# A nanobody interface on a Bacillota alpha/beta hydrolase

A phenylalanine in a loop just beyond a helix marks this site on an alpha/beta hydrolase from Bacillota. Around it lie a second phenylalanine and a stretch of mostly aliphatic side chains.

Target sequence: MSTATVRKERLEFKSGGTACVGYLYGKSTEIPKPCIIMGAGFGGTQDTPSMVAVATAFAQAGFHAFTFDYRNLGESEGEIRQLVSVSDQQEDFMQAIRYIKKHPAVDETRLGL

Starting nanobody (VHH): QVQLVESGGGLVQPGGSLRLSCAASGSGFMFLLMGWYRQAPGEQRESVASMYLPSLTYYADSVKGRFTISRDNAKNTVALQMNSLKPEDTAVYYCHALYFRGGYLYDYWGQGTQVTVSS

A model of the two together, with the target as the first chain:
């Protein structure tokens, strides 16, 4: 079979004591691939149709794509649901980058945002 | 209307080189992703090379070190330099571009250009 199916792997990482959830899109691979890291727009979540479409398209093209929910949103933890804090979200994004760099399928030297 | 027009295909002997080029006609869109796919008879279309940013490119394992993708964003072109060609590289090569705007993803494909590697 010459074309691998795009797969999603559910992953969790900690940010400021909060468990955030993300999804790594990609095809099966024996070597690490470049990865695009994507947070949702203001107030959004990783499961919006547009984020899923973009992540899937990058995966079809051969990249990995890592989408995630900021704290308080979607599948990520947070006591005050739907709360948006720019400084908290900046930390969440930075922790997402640090986390996915360690994933064996991701080439840590080739990350895009 | 956006159209992708490929050029540069042809017949070449093993070990030879070809350079494919693809130009996007129409307005000066900035594409999110441009790249090349190929399809051999009886096989599914596969991604060969794609470029998001100059420093962020993908190559299929079978072409790494032999093929080089490049983009000219001012001209909205993408090229594939194919060196050390093998019979296994014989396929129709398709230009592909992604455009994202207003929450919608748009896919564009060229009509394909034949590359044949044969002695």
């Amino acid at each position: 079979m010459s074309t691998a199916t795009v797969r999603k792997e559910r992953l969790e990482f900690k940010s400021g004591g909060t468990a955030c959830v993300g999804y790594l899109y990609g095809k099966s691979t024996e070597i690490p691939k470049p990865c695009i890291i994507m947070g949702a727009g203001f107030g959004g979540t990783q499961d919006t149709p547009s984020m899923v479409a973009v992540a899937t398209a990058f995966a079809q093209a051969g990249f990995h794509a890592f989408t995630f929910d900021y704290r308080n949103l979607g599948e990520s933890e947070g006591e005050i649901r739907q709360l948006v804090s720019v400084s908290d979200q900046q930390e969440d994004f930075m922790q997402a980058i640090r986390y996915i760099k360690k994933h064996p399928a991701v080439d840590e030297t080739r990350l895009g945002l | 209307q956006v159209q992708l027009v490929e050029s540069g295909g042809g017949l070449v002997q093993p070990g030879g080189s070809l350079r494919l080029s693809c130009a996007a006609s129409g307005s000066g869109f900035m594409f999110l992703l441009m790249g090349w796919y190929r399809q051999a008879p009886g096989e599914q279309r596969e991604s060969v090379a794609s470029m998001y940013l100059p420093s962020l490119t993908y190559y299929a394992d079978s072409v790494k070190g032999r093929f080089t993708i490049s983009r000219d964003n001012a001209k909205n072109t993408v090229a594939l330099q194919m060196n050390s060609l093998k019979p296994e590289d014989t396929a129709v090569y398709y230009c592909h571009a992604l455009y994202f705007r207003g929450g919608y993803l748009y896919d564009y494909w060229g009509q394909g250009t034949q590359v044949t590697v044969s002695s």

All structures and outcomes described here are computed from models of the interface, and none is measured. Numbering runs sequentially along each chain, without an antibody scheme.

Initially, the loop phenylalanine, target Phe63, meets binder Leu33 from CDR1 and Ser50, Tyr52 and Tyr58 from CDR2, while CDR3 lies along the target helix. Each design is made from and compared with the reference, the best sequence so far.

## CDR2 and the target phenylalanines

S50G/Y58L/F100I is strongly disfavored by the calculation. In the reference, binder Ser50 meets target Phe63, binder Tyr58 covers target Lys33, Ala61, Gly62 and Phe63, and binder Phe100 rests on target Ser50 and Val54. All three side chains shrink and the design cannot be placed reliably, so no single change can be blamed.

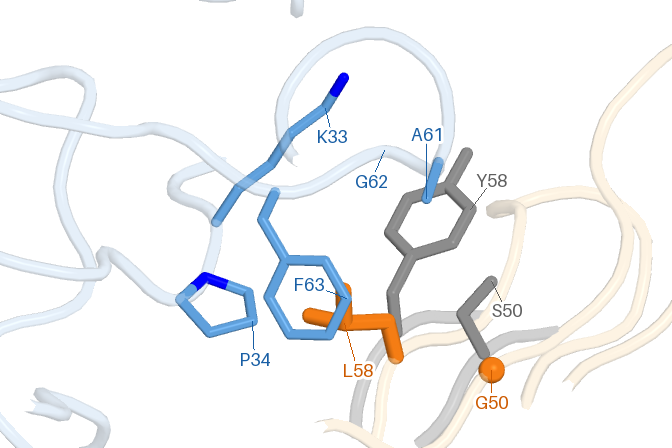
Y58L and S50G are overlaid on the reference pose near target Lys33, Ala61 and Phe63, with old side chains gray, new ones orange and target residues blue. Each close-up shows one of several predicted models, with close polar atoms joined by dashes; the text goes by what most predictions agree on, which may be fewer bonds.

Y58R is computed to be highly unfavorable. The binder ring that covered target Ala61 through Phe63 gives way to a flexible, charged chain, and no dependable pose emerges. This loop probably suits a broad, flat partner.

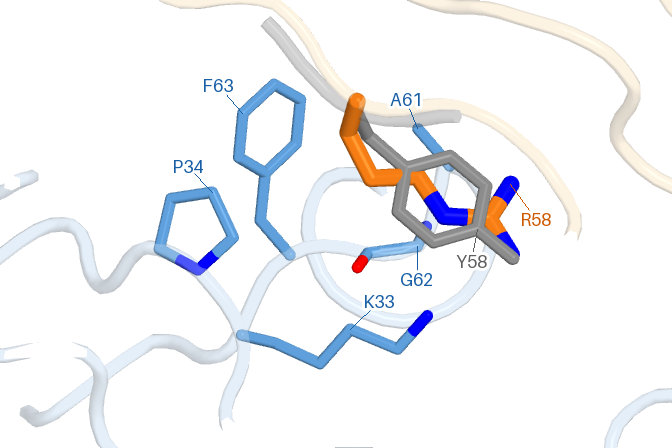
Y58R is shown with target Lys33, Pro34, Ala61, Gly62 and Phe63.

The calculation heavily disfavors L32F/S55K/F100L. Before the changes, binder Leu32 contacts target Phe58, binder Ser55 grazes target Arg110, and binder Phe100 sits on the helix. The new placement is uncertain, leaving the effects of size and charge unresolved.

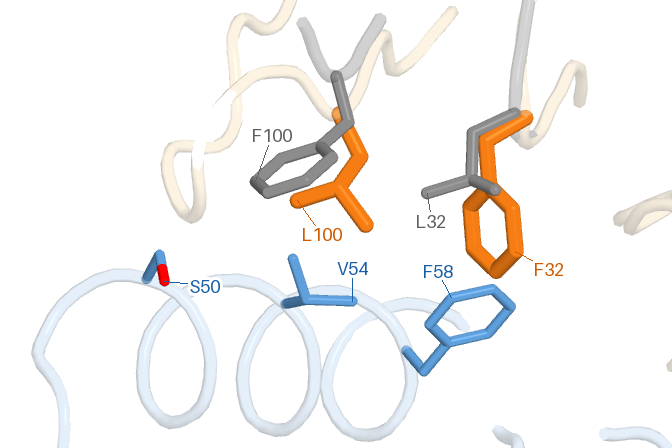
L32F and F100L are overlaid on the reference pose beside target Ser50, Val54 and Phe58.

S50Q/Y52F/L56A is computed to be unfavorable, and its pose is unreliable. In the reference, binder Tyr52 lies against target Ile36, Phe58 and Phe63 and hydrogen-bonds to the backbone of target Leu113, while binder Leu56 contacts target Pro34, Ile36, Arg110 and Leu111. Losing the hydroxyl, shortening the leucine or crowding target Phe63 with glutamine could each contribute.

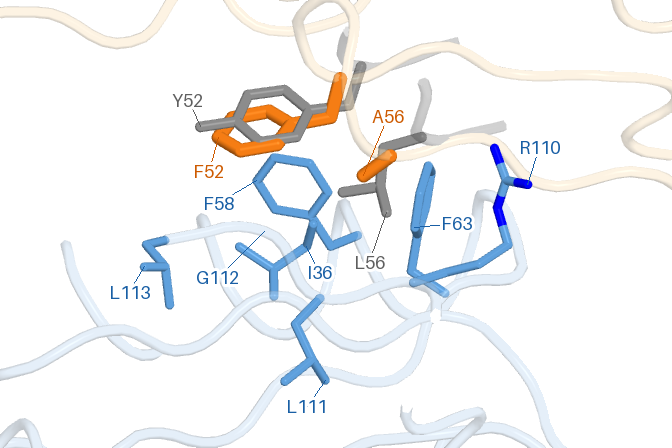
Y52F and L56A appear with target Ile36, Phe58, Phe63 and Arg110 through Leu113.

For Y52E, the computed effect is very unfavorable. The model offers no trustworthy arrangement, but glutamate would put a charge among the nonpolar side chains that surrounded binder Tyr52, probably at a high cost in desolvation.

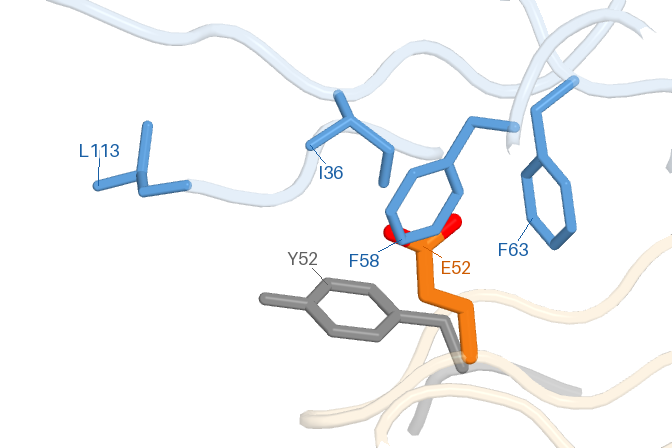
Y52E is overlaid on the reference pose among target Ile36, Phe58, Phe63 and Leu113.

## CDR2 and the target's terminal segment

L53R is favored by the calculation and becomes the reference. Binder Leu53 has no persistent target contact, and Arg53 only brushes target Leu113. Arginine may suit a solvent-facing edge better than leucine, although so light a contact explains little.

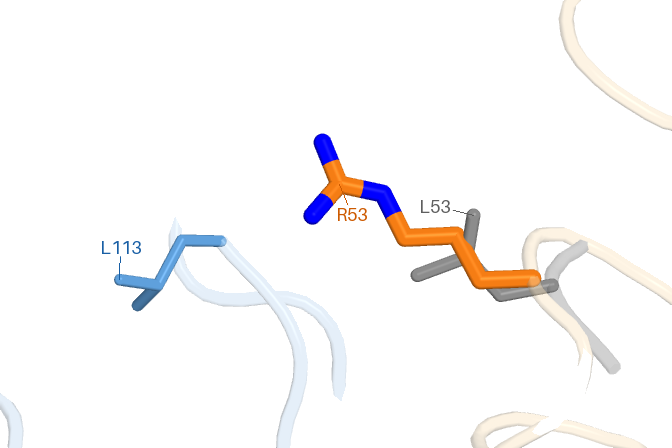
L53R is shown beside target Leu113.

L32H/Y52E/L56F is computed to be unfavorable. Binder His32 loses target Phe58, and binder Glu52 keeps neither the tyrosine's packing nor its hydrogen bond. Binder Phe56 newly reaches target Cys35 and Phe58 but leaves Arg110, while CDR3 loses some contact with the helix. The larger ring apparently cannot compensate for the combined losses.

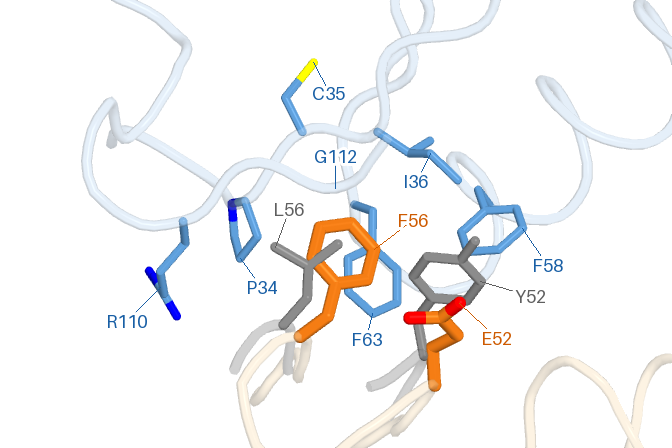
L56F and Y52E appear with target Pro34, Cys35, Ile36, Phe58 and Phe63.

T57P is computed to be about neutral and is not retained. Proline, which has no backbone NH, gives up the backbone hydrogen bond from binder Thr57 to target Arg110 and only skims target Pro34, Phe63 and Arg110. A new hydrogen bond from binder Arg53 to the backbone of target Leu113 may offset this.

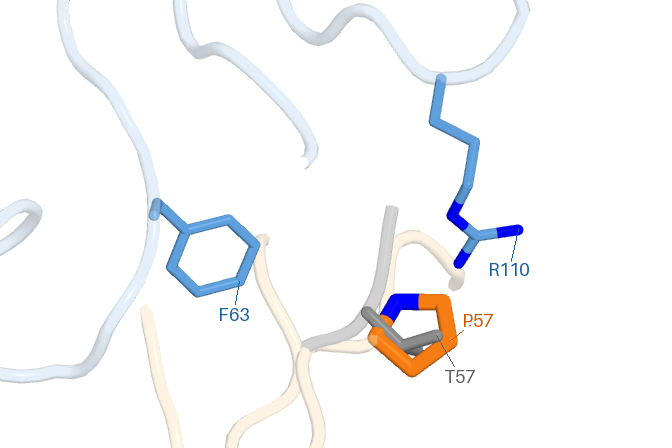
T57P is shown with target Phe63 and Arg110.

Y58D is sharply disfavored by the calculation. Binder Tyr58 covers target Ala61, Gly62 and Phe63, whereas the aspartate design has no credible placement. Since both charges fare poorly here, loss of the ring is a plausible common cause.

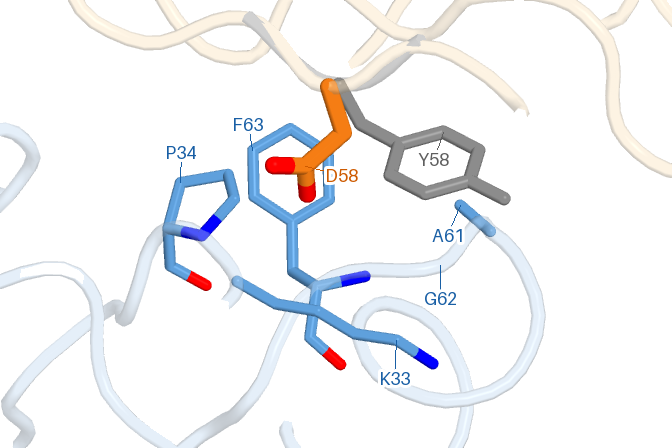
Y58D is overlaid on the reference pose near target Ala61, Gly62 and Phe63.

Y52M/T57Y/Y58I is computed to be strongly unfavorable, with no well-defined pose. It removes the binder rings facing target Ile36, Phe58 and Phe63 and adds bulk near target Arg110. Hydrophobicity alone may not replace the tyrosines, though the change at binder position 57 confounds that reading.

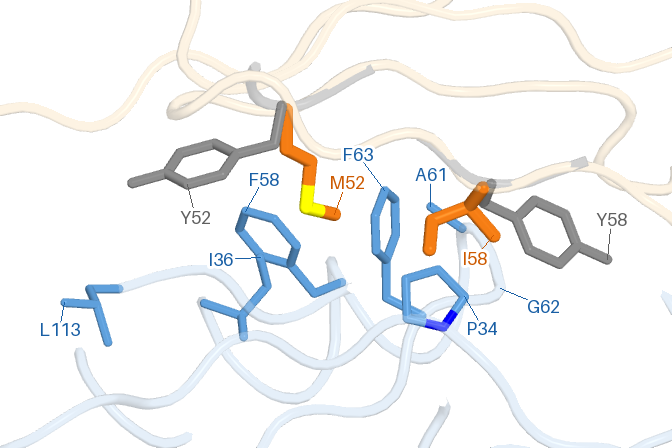
Y52M and Y58I are overlaid on the reference pose with target Ile36, Phe58, Phe63 and Leu113.

## CDR1 and the CDR2 contact surface

F29L leaves the computed outcome essentially unchanged, and the reference stays. Neither side chain at this CDR1 position makes lasting contact with the target.

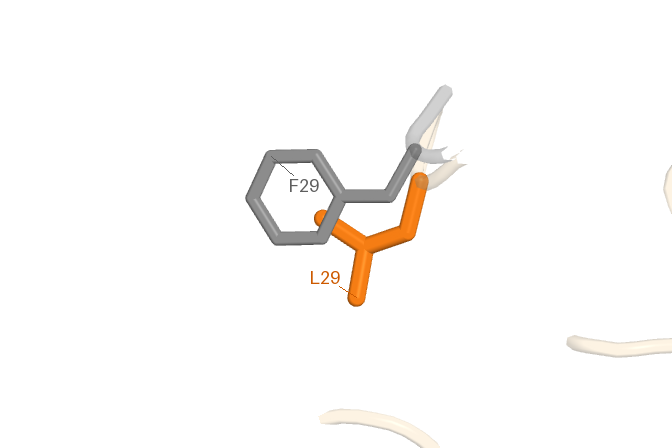
F29L is shown with no target residue close enough to draw.

The calculation disfavors S50G/Y52A/S55E. Binder Ala52 still reaches target Phe58 but loses Ile36 and the hydrogen bond to Leu113. Binder Gly50 now only grazes target Phe63, and binder Glu55 lightly meets target Arg110 and Leu111, against which binder Leu56 no longer packs. The smaller side chains may loosen the seating of CDR2.

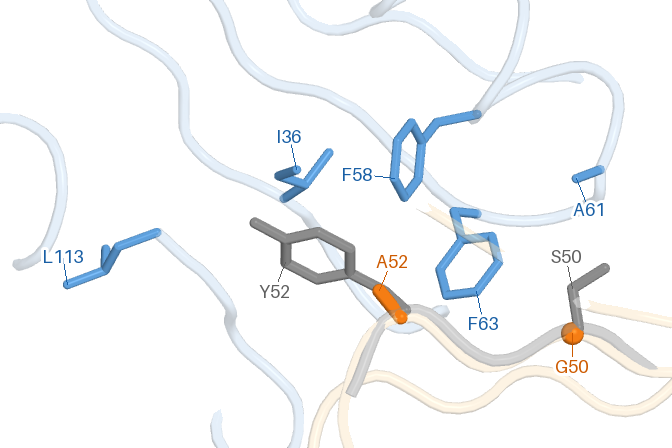
Y52A and S50G appear with target Ile36, Phe58, Phe63 and Leu113.

L33M/L56Q/T57R is computed to be very unfavorable. In the reference, binder Leu33 touches both target phenylalanines, and binder Leu56 spans target Pro34, Ile36, Phe63 and Arg110 through Gly112. Polar glutamine may fit that largely nonpolar surface badly, but the uncertain pose and accompanying changes prevent attribution.

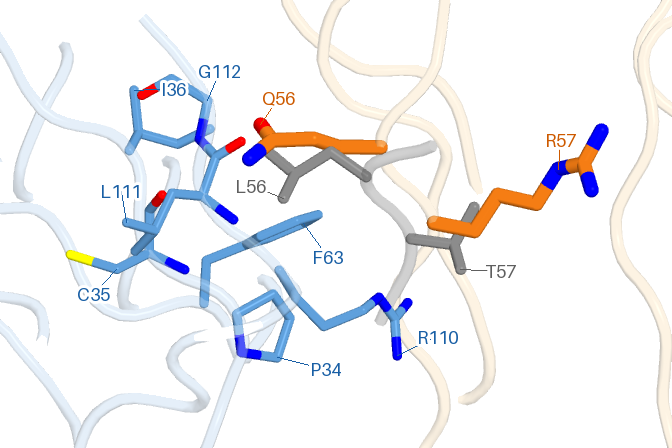
L56Q and T57R are overlaid on the reference pose near target Pro34, Ile36, Phe63 and Arg110.

## The target helix and the interface rim

G28S/T57P/F100L is computed to be favorable, and all three changes enter the reference. Binder position 28 still has no stable contact, and binder Pro57 again trades its hydrogen bond for glancing contacts. Binder Leu100 keeps target Val54 but releases target Ser50. Elsewhere, binder Tyr52 gains target Gly112 and binder Leu56 loses target Leu111. Because T57P alone is neutral, the benefit probably involves the other changes, but the contacts do not explain it.

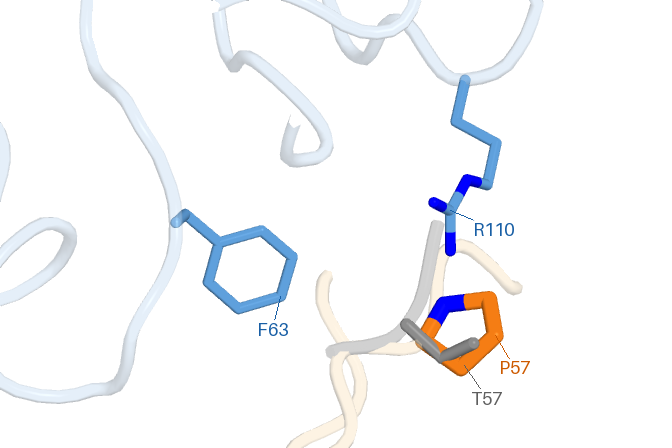
T57P is shown beside target Phe63 and Arg110.

With L32I, the calculation shows little preference, and leucine is kept. Both isomers contact target Phe58, suggesting that either branching pattern fits.

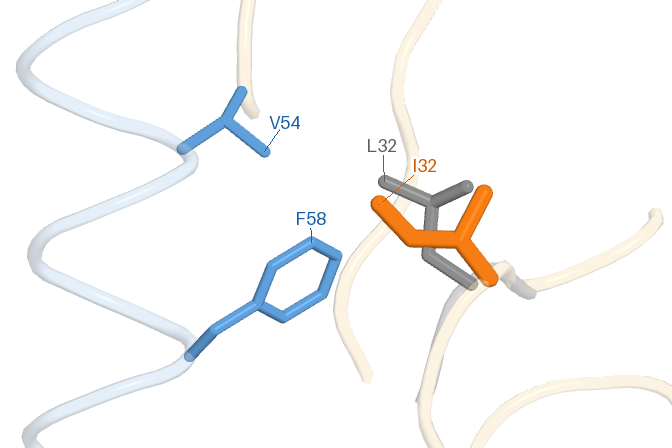
L32I appears with target Val54 and Phe58.

P54S/Y104R/D107N is favored by the calculation and is carried forward. None of these binder positions consistently touches the target before or after. However, binder Leu56 regains target Leu111 and binder Leu98 adds target Phe58, which may reflect an indirect adjustment of the loops.

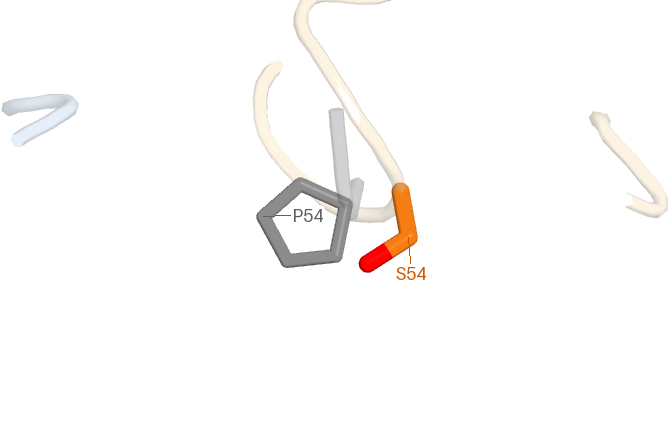
P54S is shown with no target residue near enough to draw.

## The whole interface

The best design combines G28S/L53R/P54S/T57P/F100L/Y104R/D107N. It is computed to be far more favorable than the start, and its interface is predicted with moderate confidence.

Final sequence: QVQLVESGGGLVQPGGSLRLSCAASGSSFMFLLMGWYRQAPGEQRESVASMYRSSLPYYADSVKGRFTISRDNAKNTVALQMNSLKPEDTAVYYCHALYLRGGRLYNYWGQGTQVTVSS

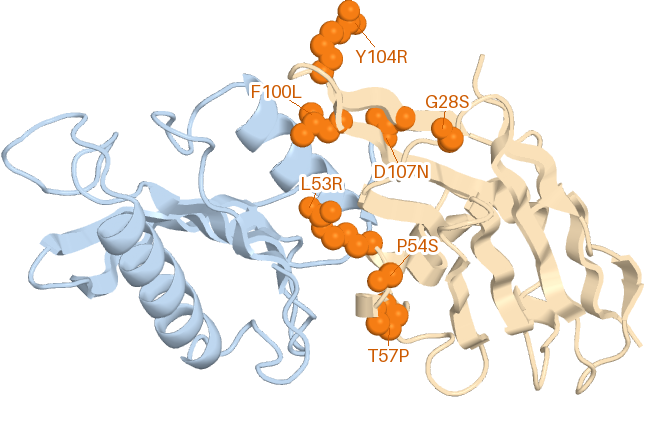
The final complex shows the target in pale blue, the binder in pale orange and the side chains that differ from the start as orange spheres.

The predictions favor an aromatic and aliphatic surface over target Phe58 and Phe63. Two binder tyrosines appear to carry it: Tyr52 combines ring packing with a hydrogen bond to the backbone of target Leu113, and Tyr58 covers target Ala61 through Phe63. Around them, the favored binders keep a small Ser50, nonpolar Leu33 and Leu56, and leucine at position 32, where isoleucine serves about equally well. Binder Leu98, Leu100 and Leu105 line the helix, and position 100 need not be aromatic.

The calculations argue most clearly against charge at binder positions 52 and 58. Combined changes also caution against other replacements of those tyrosines, or a small or polar residue at 56. The predicted gains come with this core preserved and its margins varied, often with polar side chains, of which only binder Arg53 is shown to help on its own.